# Fitting a nanobody to indole-3-glycerol phosphate synthase

The surface this nanobody covers on indole-3-glycerol phosphate synthase is made mostly of loops, with smaller contributions from helices and strands. It offers exposed backbone groups, scattered nonpolar side chains and charges of both signs.

Target sequence: MSDVLRAICNDTRDSVARRRLARPESVLRQHIADANDQTRGFAQALSAVADRGHWALIAEIKKASPSAGLIRPDFDPVTLAQAYHRAGAACLSILTEETRFLGAEEYLVAARAAVPLPVLRKDFMIDPWQVLEARAMGADCILLILAALDNAQAAEMEALAHDLDMDVLAEVHDEGEMERALACLTTPLIGVNNRNLKTLVTDLTTTERLARMLPEGRVLVAESGLRTRDDLARMGAVGARRFLIGEHFMRQPDVEAATRALIAP

Starting nanobody: EVQLVESGGGVVQPGRSLRLSCAASGFTFSDSAMHWVRQAPGKGLEWIGNISIGGFTFYNPSLKSLVTISRDDSTNTLYLQMNSLRAEDTAIYYCARGMSEFPDSTYWGKGTLVTVSS

Modelled complex:
């Protein structure tokens, strides 16, 4: 496990312990029931775009990262969500991790309210309580990072997410994690992160290697290191039609124009 | 103009300690994650670690027990403390600003040579 992932997961365990005291599982379940809010079909939205032969974008809203520091000082999740929607993004990804990414639950709530797109809660899931929390805040999909979870933990949280009508994006970095994801999870969405979290090297060959391991019924989401139409075409050559992209867009003054330039037919 | 200038390199005996500095200018230092990277002779770049906004530090797991990264935002200076130096730690040491998914968006210093020789 990388140093950054270990540190974030340790802090997350402490934060969950505190937040659970104020909002135990029964409170979260009552909130979910009272809201009567239907999820928006995250996996389905990606497939609708990919099946038309277009690039299915999970457009990320991210203010900062541990490796870059502050990426976008002029940060408004509503305006960003609207720009992504106008440009043809299929889904959103919203950072909610507060201390290293400067994310927030209210960013997800505001962005989801501003556009009809399904939303991924981009955070570090280490406890089933967080899966309930994600559903309560209106997430349509959660992230399971295989580098952070054993097989039993990942399978338990996936099952809960599916019971709550959310999709799961399973993130892997190497062949061992891919094997574990395919063995213990049923989600169709397998995300390959091109960034090595131990070395910070970004290498598109990672996706090219791991794509060969995907069986029928699982679809590839390429993550990190993508900014040009040639990059998308390269990933497309190994079967990727779905992409999670954030840092490239967050650095652009005109997010709508940059997104359209990348994904428009 | 972004400038990063490393100093404190030189020849040092195995088992000793060394502290490197990186003087930064031309950007808001306190908003940036700052990194140390090294390149041994004939090898590729090896990420050592970083210090992000808020003072959070992260290290390459293979080096974590040997190094400490710190920053002084009042003087725009990044530091690398290296302990128990080995011959394999001989390298050019670079500081870098804002390690991006996209290498051409990262700003690099000129490097300082450390030679660990008995």
């Amino acid at each position: 496990m990388s140093d950054v992932l270990r540190a974030i997961c340790n802090d997350t365990r402490d934060s969950v312990a505190r937040r659970r005291l104020a909002r135990p599982e029964s409170v979260l379940r009552q909130h979910i029931a009272d809201a009567n809010d239907q999820t928006r079909g995250f996996a389905q939205a990606l497939s609708a775009v990919a099946d038309r032969g277009h690039w299915a974008l999970i457009a990320e809203i991210k203010k900062a990262s541990p490796s870059a520091g502050l990426i976008r000082p002029d940060f408004d999740p509503v305006t960003l969500a609207q720009a992504y929607h106008r440009a043809g993004a299929a889904c959103l990804s919203i950072l909610t991790e507060e201390t290293r990414f400067l994310g927030a639950e209210e960013y997800l709530v505001a962005a989801r309210a501003a556009v009809p797109l399904p939303v991924l809660r981009k955070d570090f899931m280490i406890d089933p309580w967080q899966v309930l929390e994600a559903r309560a805040m209106g997430a349509d999909c959660i992230l399971l990072i295989l580098a952070a979870l054993d097989n039993a933990q990942a399978a338990e949280m996936e099952a809960l997410a599916h019971d709550l009508d959310m999709d799961v994006l399973a993130e892997v970095h190497d062949e061992g994690e891919m094997e574990r994801a395919l063995a213990c999870l049923t989600t169709p969405l397998i995300g390959v992160n091109n960034r090595n979290l131990k070395t910070l090297v970004t290498d598109l060959t990672t996706t090219e290697r791991l794509a060969r391991m995907l069986p029928e019924g699982r679809v590839l989401v390429a993550e990190s290191g993508l900014r040009t139409r040639d990059d998308l075409a390269r990933m497309g050559a190994v079967g990727a039609r779905r992409f999670l992209i954030g840092e490239h867009f967050m650095r652009q003054p005109d997010v709508e124009a940059a997104t359209r330039a990348l994904i428009a037919p | 103009e972004v400038q990063l200038v490393e100093s404190g390199g030189g020849v040092v005996q195995p088992g000793r300690s060394l502290r490197l500095s990186c003087a930064a200018s031309g950007f808001t230092f306190s908003d940036s994650a700052m990194h140390w990277v090294r390149q041994a002779p004939g090898k590729g770049l090896e990420w050592i670690g970083n210090i992000s906004i808020g003072g959070f530090t992260f290290y390459n797991p293979s080096l974590k027990s040997l190094v400490t990264i710190s920053r002084d935002d009042s003087t725009n200076t990044l530091y690398l403390q290296m302990n128990s130096l080995r011959a394999e730690d001989t390298a050019i040491y670079y500081c870098a600003r804002g390690m991006s998914e996209f290498p051409d968006s990262t700003y690099w210093g000129k490097g300082t040579l450390v030679t660990v020789s008995s």

All structures here are computed, and each mutation's effect is inferred from them rather than measured. Residues are numbered sequentially along each chain, not by an antibody scheme.

The nanobody starts with all three binding loops, or CDRs, in contact. CDR1 lies along target residues S67 to L70, CDR2 reaches target P66, T99, R100 and L102, and CDR3 meets target S224 to R227, E247 and H248. Each mutant is compared with the reference, the best design so far, on which it is built. Gains and losses refer to predicted binding.

## 1. Position 102 in CDR3

The mutation F to Y at position 102 leaves predicted binding about the same. Binder F102 rests against target G225, L226, R227 and H248. Tyrosine keeps these neighbours, touches target E247 and adds a hydrogen bond to the backbone of target L226.

A new hydrogen bond need not help, since it often replaces one to water. The ring common to both residues probably matters more, and the reference keeps F102.

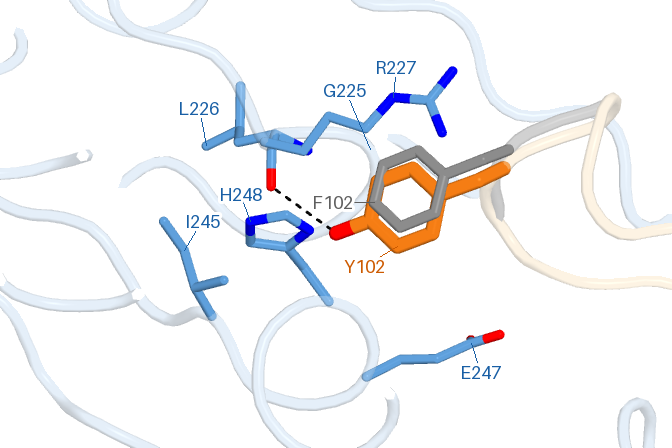
F to Y at position 102, with the old side chain gray, the new one orange, and target residues including L226, R227 and H248 blue. Here and below, any dashes link polar atoms that lie close in one sampled model; the discussion ignores those that don't recur across predictions.

## 2. Position 50 in CDR2

Changing N to L at position 50 brings neither a predicted gain nor a loss. Binder N50 hydrogen-bonds to the backbone of target P66, whereas leucine simply leans against target P66 and S67. The added packing may offset the missing polar contact. The starting design remains the reference.

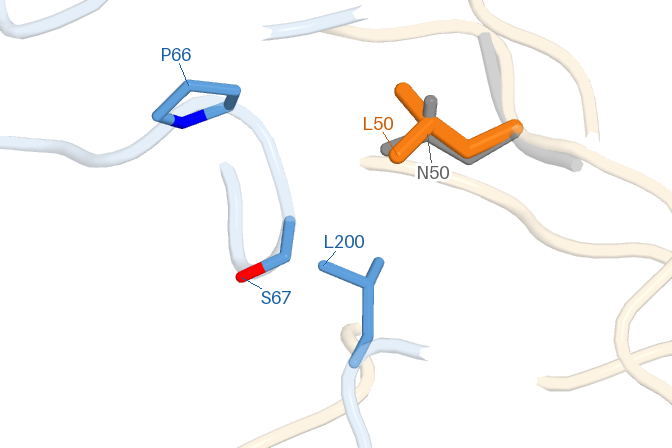
N to L at position 50, beside target P66, S67 and L200.

## 3. Position 101 in CDR3

With E to H at position 101, there is a large predicted loss. Binder E101 sits against target S224 and E247 and hydrogen-bonds to the backbone of target G225. The histidine mutant cannot be placed reliably on the target, so it has no contacts to interpret.

Glutamate looks unfavorable so near the negative charge of target E247. However, a carboxylate is a good acceptor for backbone NH groups, and that benefit plausibly outweighs the repulsion. E101 stays.

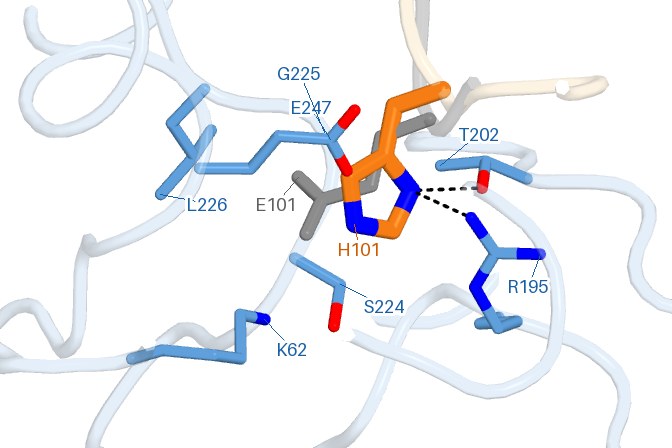
E to H at position 101, among target residues including S224, G225 and E247.

## 4. Position 105 in CDR3

Mutating S to D at position 105 gives a predicted gain. The serine has no lasting contact with the target, while aspartate forms a salt bridge with target R227. The likely benefit is that an idle position now complements a nearby positive charge. This mutant becomes the reference.

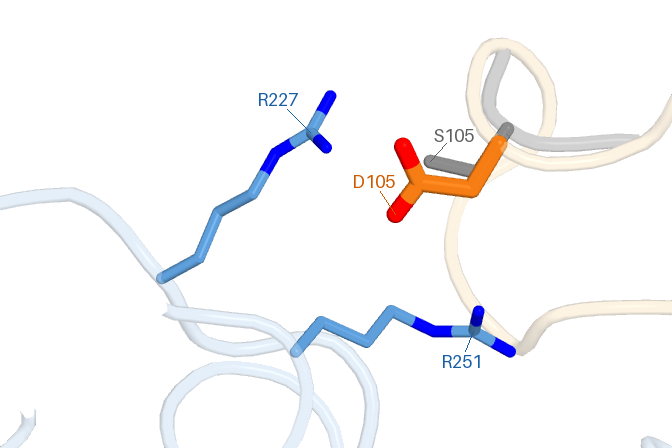
S to D at position 105, near target R227 and R251.

## 5. Positions 50 and 100

This mutant combines N to S at position 50 with S to T at position 100, and the result is a predicted gain. Binder S50 gives up the hydrogen bond to target P66 and only grazes target L200. Binder T100 presses against target E247, where serine makes a hydrogen bond.

Elsewhere, binder F58 picks up contacts with target D3, S67 and L200. Binder M99 loses its hydrogen bonds to target S67, and binder D104 its salt bridge to target R227. Better packing may outweigh these polar contacts, but neither mutation can be credited alone. Both enter the reference, alongside D105.

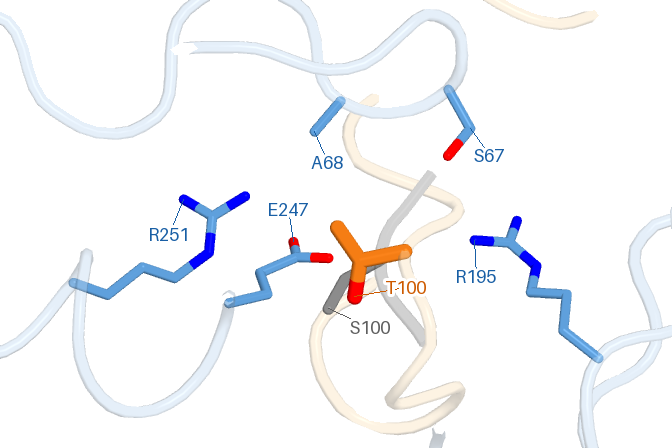
S to T at position 100, with target S67, R195, E247 and R251.

## 6. Position 52 in CDR2

The change from S to L at position 52 produces a large predicted loss. Binder S52 fits against target P66 and hydrogen-bonds to its backbone. Leucine still touches the proline, but its side chain cannot make that bond.

The backbone hydrogen bond between binder A33 and target A68 also disappears, as do the contacts of binder W47 with target K198 and T199. The extra bulk probably shifts the nanobody, and a new salt bridge from binder E101 to target K62 does not rescue it. S52 is retained.

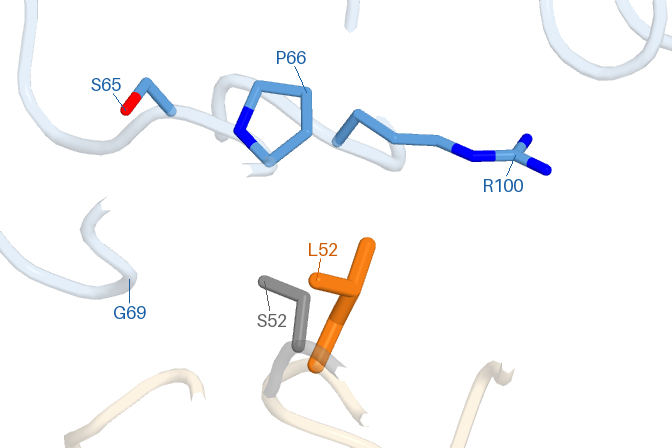
S to L at position 52, beside target S65, P66, G69 and R100.

## 7. Positions 100 and 102

Pairing T to S at position 100 with F to D at position 102 leads to a predicted loss. Binder S100 recovers its hydrogen bond to target E247. Binder D102 forms a salt bridge with target R227 but lacks the ring's contacts with target G225, L226, E247 and H248.

Meanwhile, binder D105 loses its own bridge to that arginine, so the charge pairing merely changes hands. Lost aromatic packing is a plausible cause, although the reversion at position 100 may contribute. Neither mutation is kept.

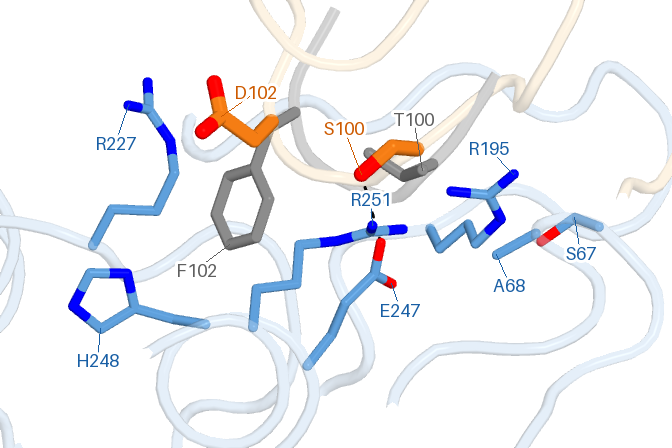
T to S at position 100 and F to D at position 102, with target residues including R227, E247 and H248.

## 8. Position 105 in CDR3

For D to W at position 105, the predicted loss is large. Tryptophan trades the salt bridge with target R227 for contact with target L200. Binder F58 and M99 both lose touch with that leucine, and the M99 backbone hydrogen bond moves from target R195 to R251. The big ring appears to displace existing contacts while also removing a useful charge. The reference keeps D105.

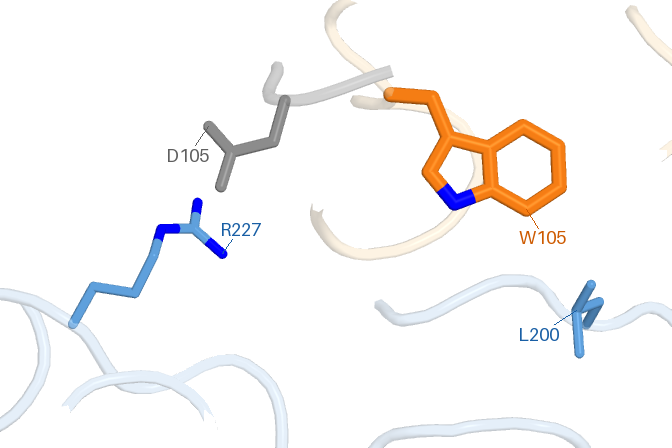
D to W at position 105, shown with target L200 and R227.

## 9. Positions 31 and 52

Together, D to N at position 31 and S to I at position 52 cause a large predicted loss. Binder N31 preserves the packing and backbone hydrogen bond that aspartate has with target L70. Binder I52 touches target P66 and R100 but lacks serine's hydrogen bond.

As with leucine at position 52, the backbone link from binder A33 to target A68 breaks. This casts suspicion on the isoleucine, though this mutant alone cannot separate the two mutations. The reference is unchanged.

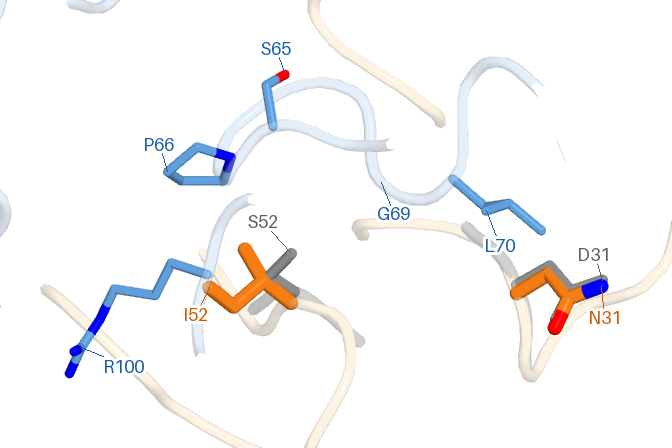
D to N at position 31 and S to I at position 52, near target P66, L70 and R100.

## 10. Positions 31 and 33

Here D to S at position 31 accompanies A to M at position 33, and a large predicted loss follows. In the reference, binder D31 and A33 pair backbone to backbone with target L70 and A68, respectively. The mutant's modelled position is too uncertain for its contacts to be read.

Such close backbone pairing may leave too little room for methionine, but an effect of the serine cannot be excluded. Both mutations are dropped.

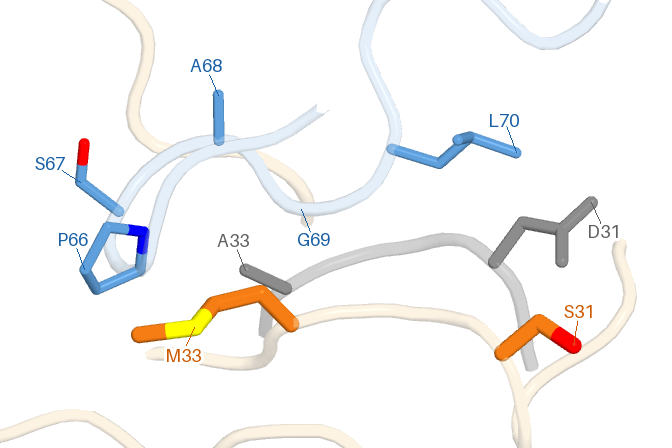
D to S at position 31 and A to M at position 33, along target residues P66 to L70.

## 11. Position 105 in CDR3

Going from D to Q at position 105 makes no appreciable difference to predicted binding. Glutamine hydrogen-bonds to target R251, while binder D104 takes over the salt bridge with target R227. A charge at position 105 thus seems dispensable when a polar side chain and its acidic neighbour can engage these arginines. D105 remains in the reference.

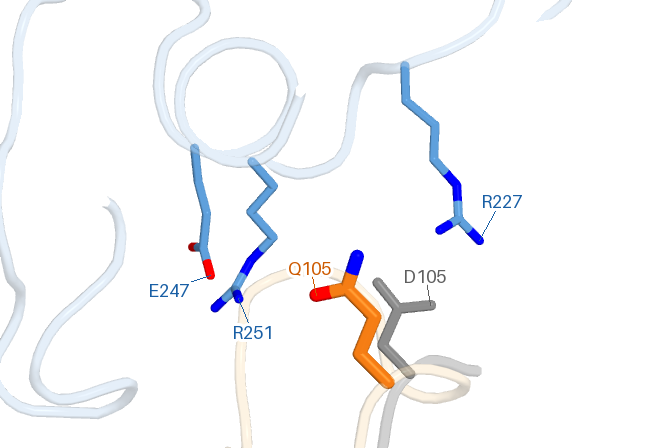
D to Q at position 105, near target R227, E247 and R251.

## 12. Position 31 in CDR1

On its own, D to N at position 31 is essentially neutral in the prediction. Either residue lies against target L70 and hydrogen-bonds to it through the backbone, which requires no side-chain charge. This points to isoleucine at position 52 as the source of the loss in mutant 9. The reference retains D31.

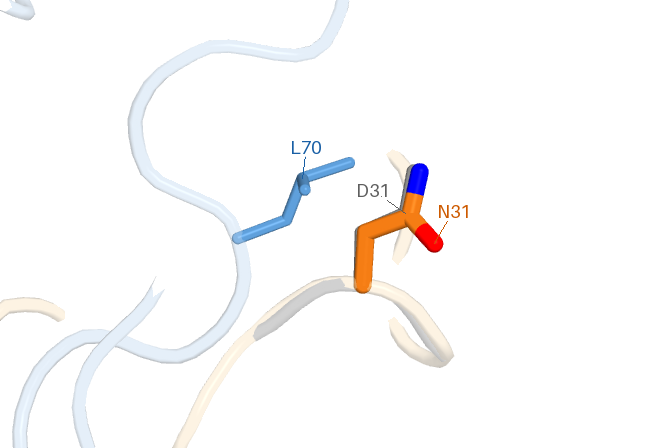
D to N at position 31, next to target L70.

## 13. Positions 52 and 100

Combining S to N at position 52 with T to Q at position 100 results in a large predicted loss. Binder N52 still touches target P66, but its hydrogen bond moves to the backbone of target S65. Binder Q100 lies against target R251 instead of E247.

Binder I53, F58 and P61 also lose contact with target G69, S67 and K198, respectively. Both new side chains are longer and may fit less well despite being polar, though their effects cannot be separated. Neither is carried forward.

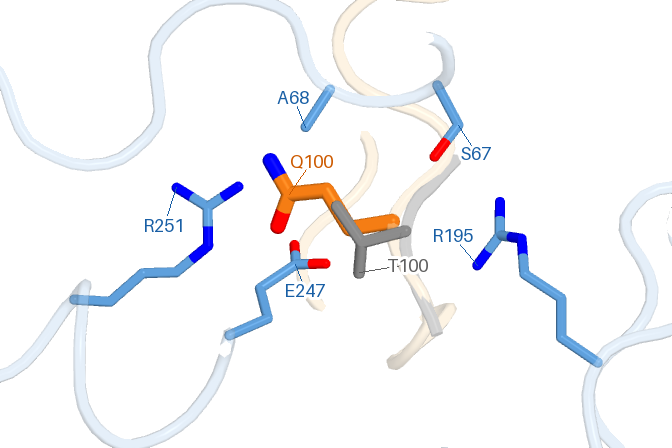
T to Q at position 100, among target residues including R195, E247 and R251.

## 14. Position 56 in CDR2

The mutant with F to K at position 56 shows a predicted loss. Binder F56 lies across target T99 and R100. Lysine loses the threonine contact and brings a positive charge close to the arginine. Aromatic rings suit arginine neighbours, so repulsion and reduced packing may both contribute. F56 stays.

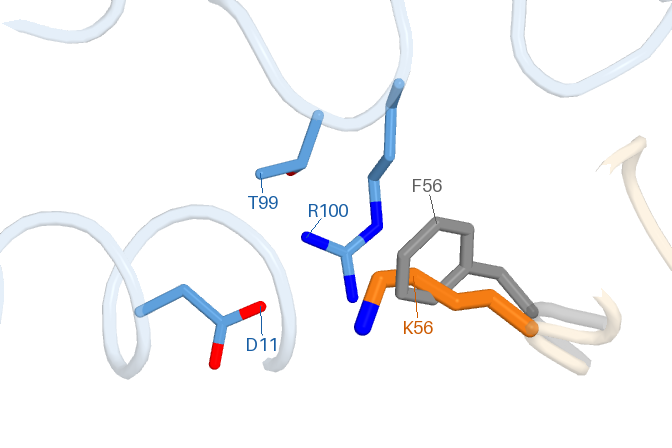
F to K at position 56, with target D11, T99 and R100.

## 15. Position 53 in CDR2

Changing I to G at position 53 brings a large predicted loss. Binder I53 nestles against target G69 and L102, whereas glycine holds no consistent contact. Neighbouring binder S52 also lets go of target P66, and binder A33 loses its backbone bond to target A68.

The isoleucine probably helps seat this region, and glycine's flexibility may loosen it further. The reference keeps I53.

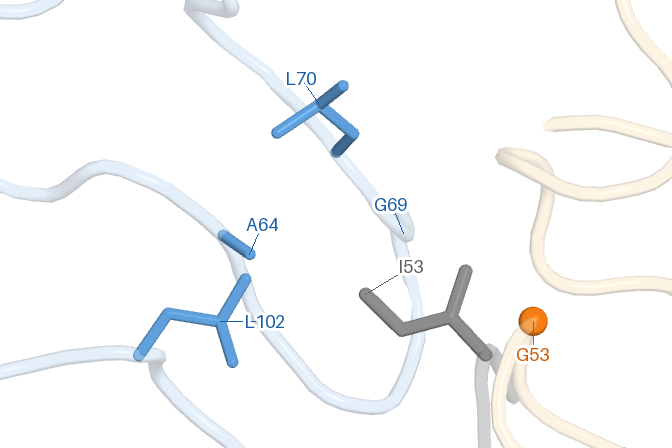
I to G at position 53, near target A64, G69, L70 and L102.

## The resulting design

The best design is mutant 5, which carries N to S at position 50, S to T at position 100 and S to D at position 105. It shows a large predicted gain over the start, and its interface is modelled with confidence.

Final nanobody: EVQLVESGGGVVQPGRSLRLSCAASGFTFSDSAMHWVRQAPGKGLEWIGSISIGGFTFYNPSLKSLVTISRDDSTNTLYLQMNSLRAEDTAIYYCARGMTEFPDDTYWGKGTLVTVSS

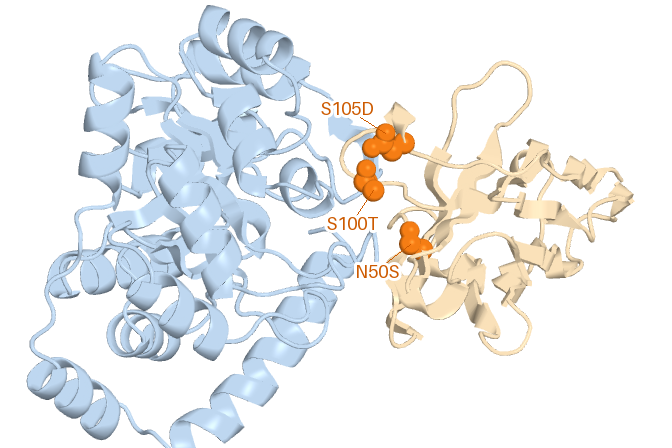
The whole final complex, with the target pale blue, the binder pale orange, and side chains that differ from the start as orange spheres.

## What this target wants from a binder

Along target residues P66 to L70, the predictions favor a close fit with hydrogen bonds to the backbone. That means a small serine at binder position 52, a substantial nonpolar side chain at 53, and probably a small residue at 33. Position 31 accepts D or N. Nearby, target R100 is better matched by phenylalanine than by lysine at binder position 56.

In CDR3, they favor glutamate at 101, an aromatic ring (F or Y) at 102, and D or Q at 105 to engage target R227 or R251. Binder S50 and T100 are favored as a pair. Binder W47 and F58 also supply broad modelled contact, although neither is tested by mutation.

The predictions argue against bulk at binder position 52, glycine at 53, lysine at 56, histidine at 101, tryptophan at 105 and, less certainly, giving up the ring at 102 for a charge.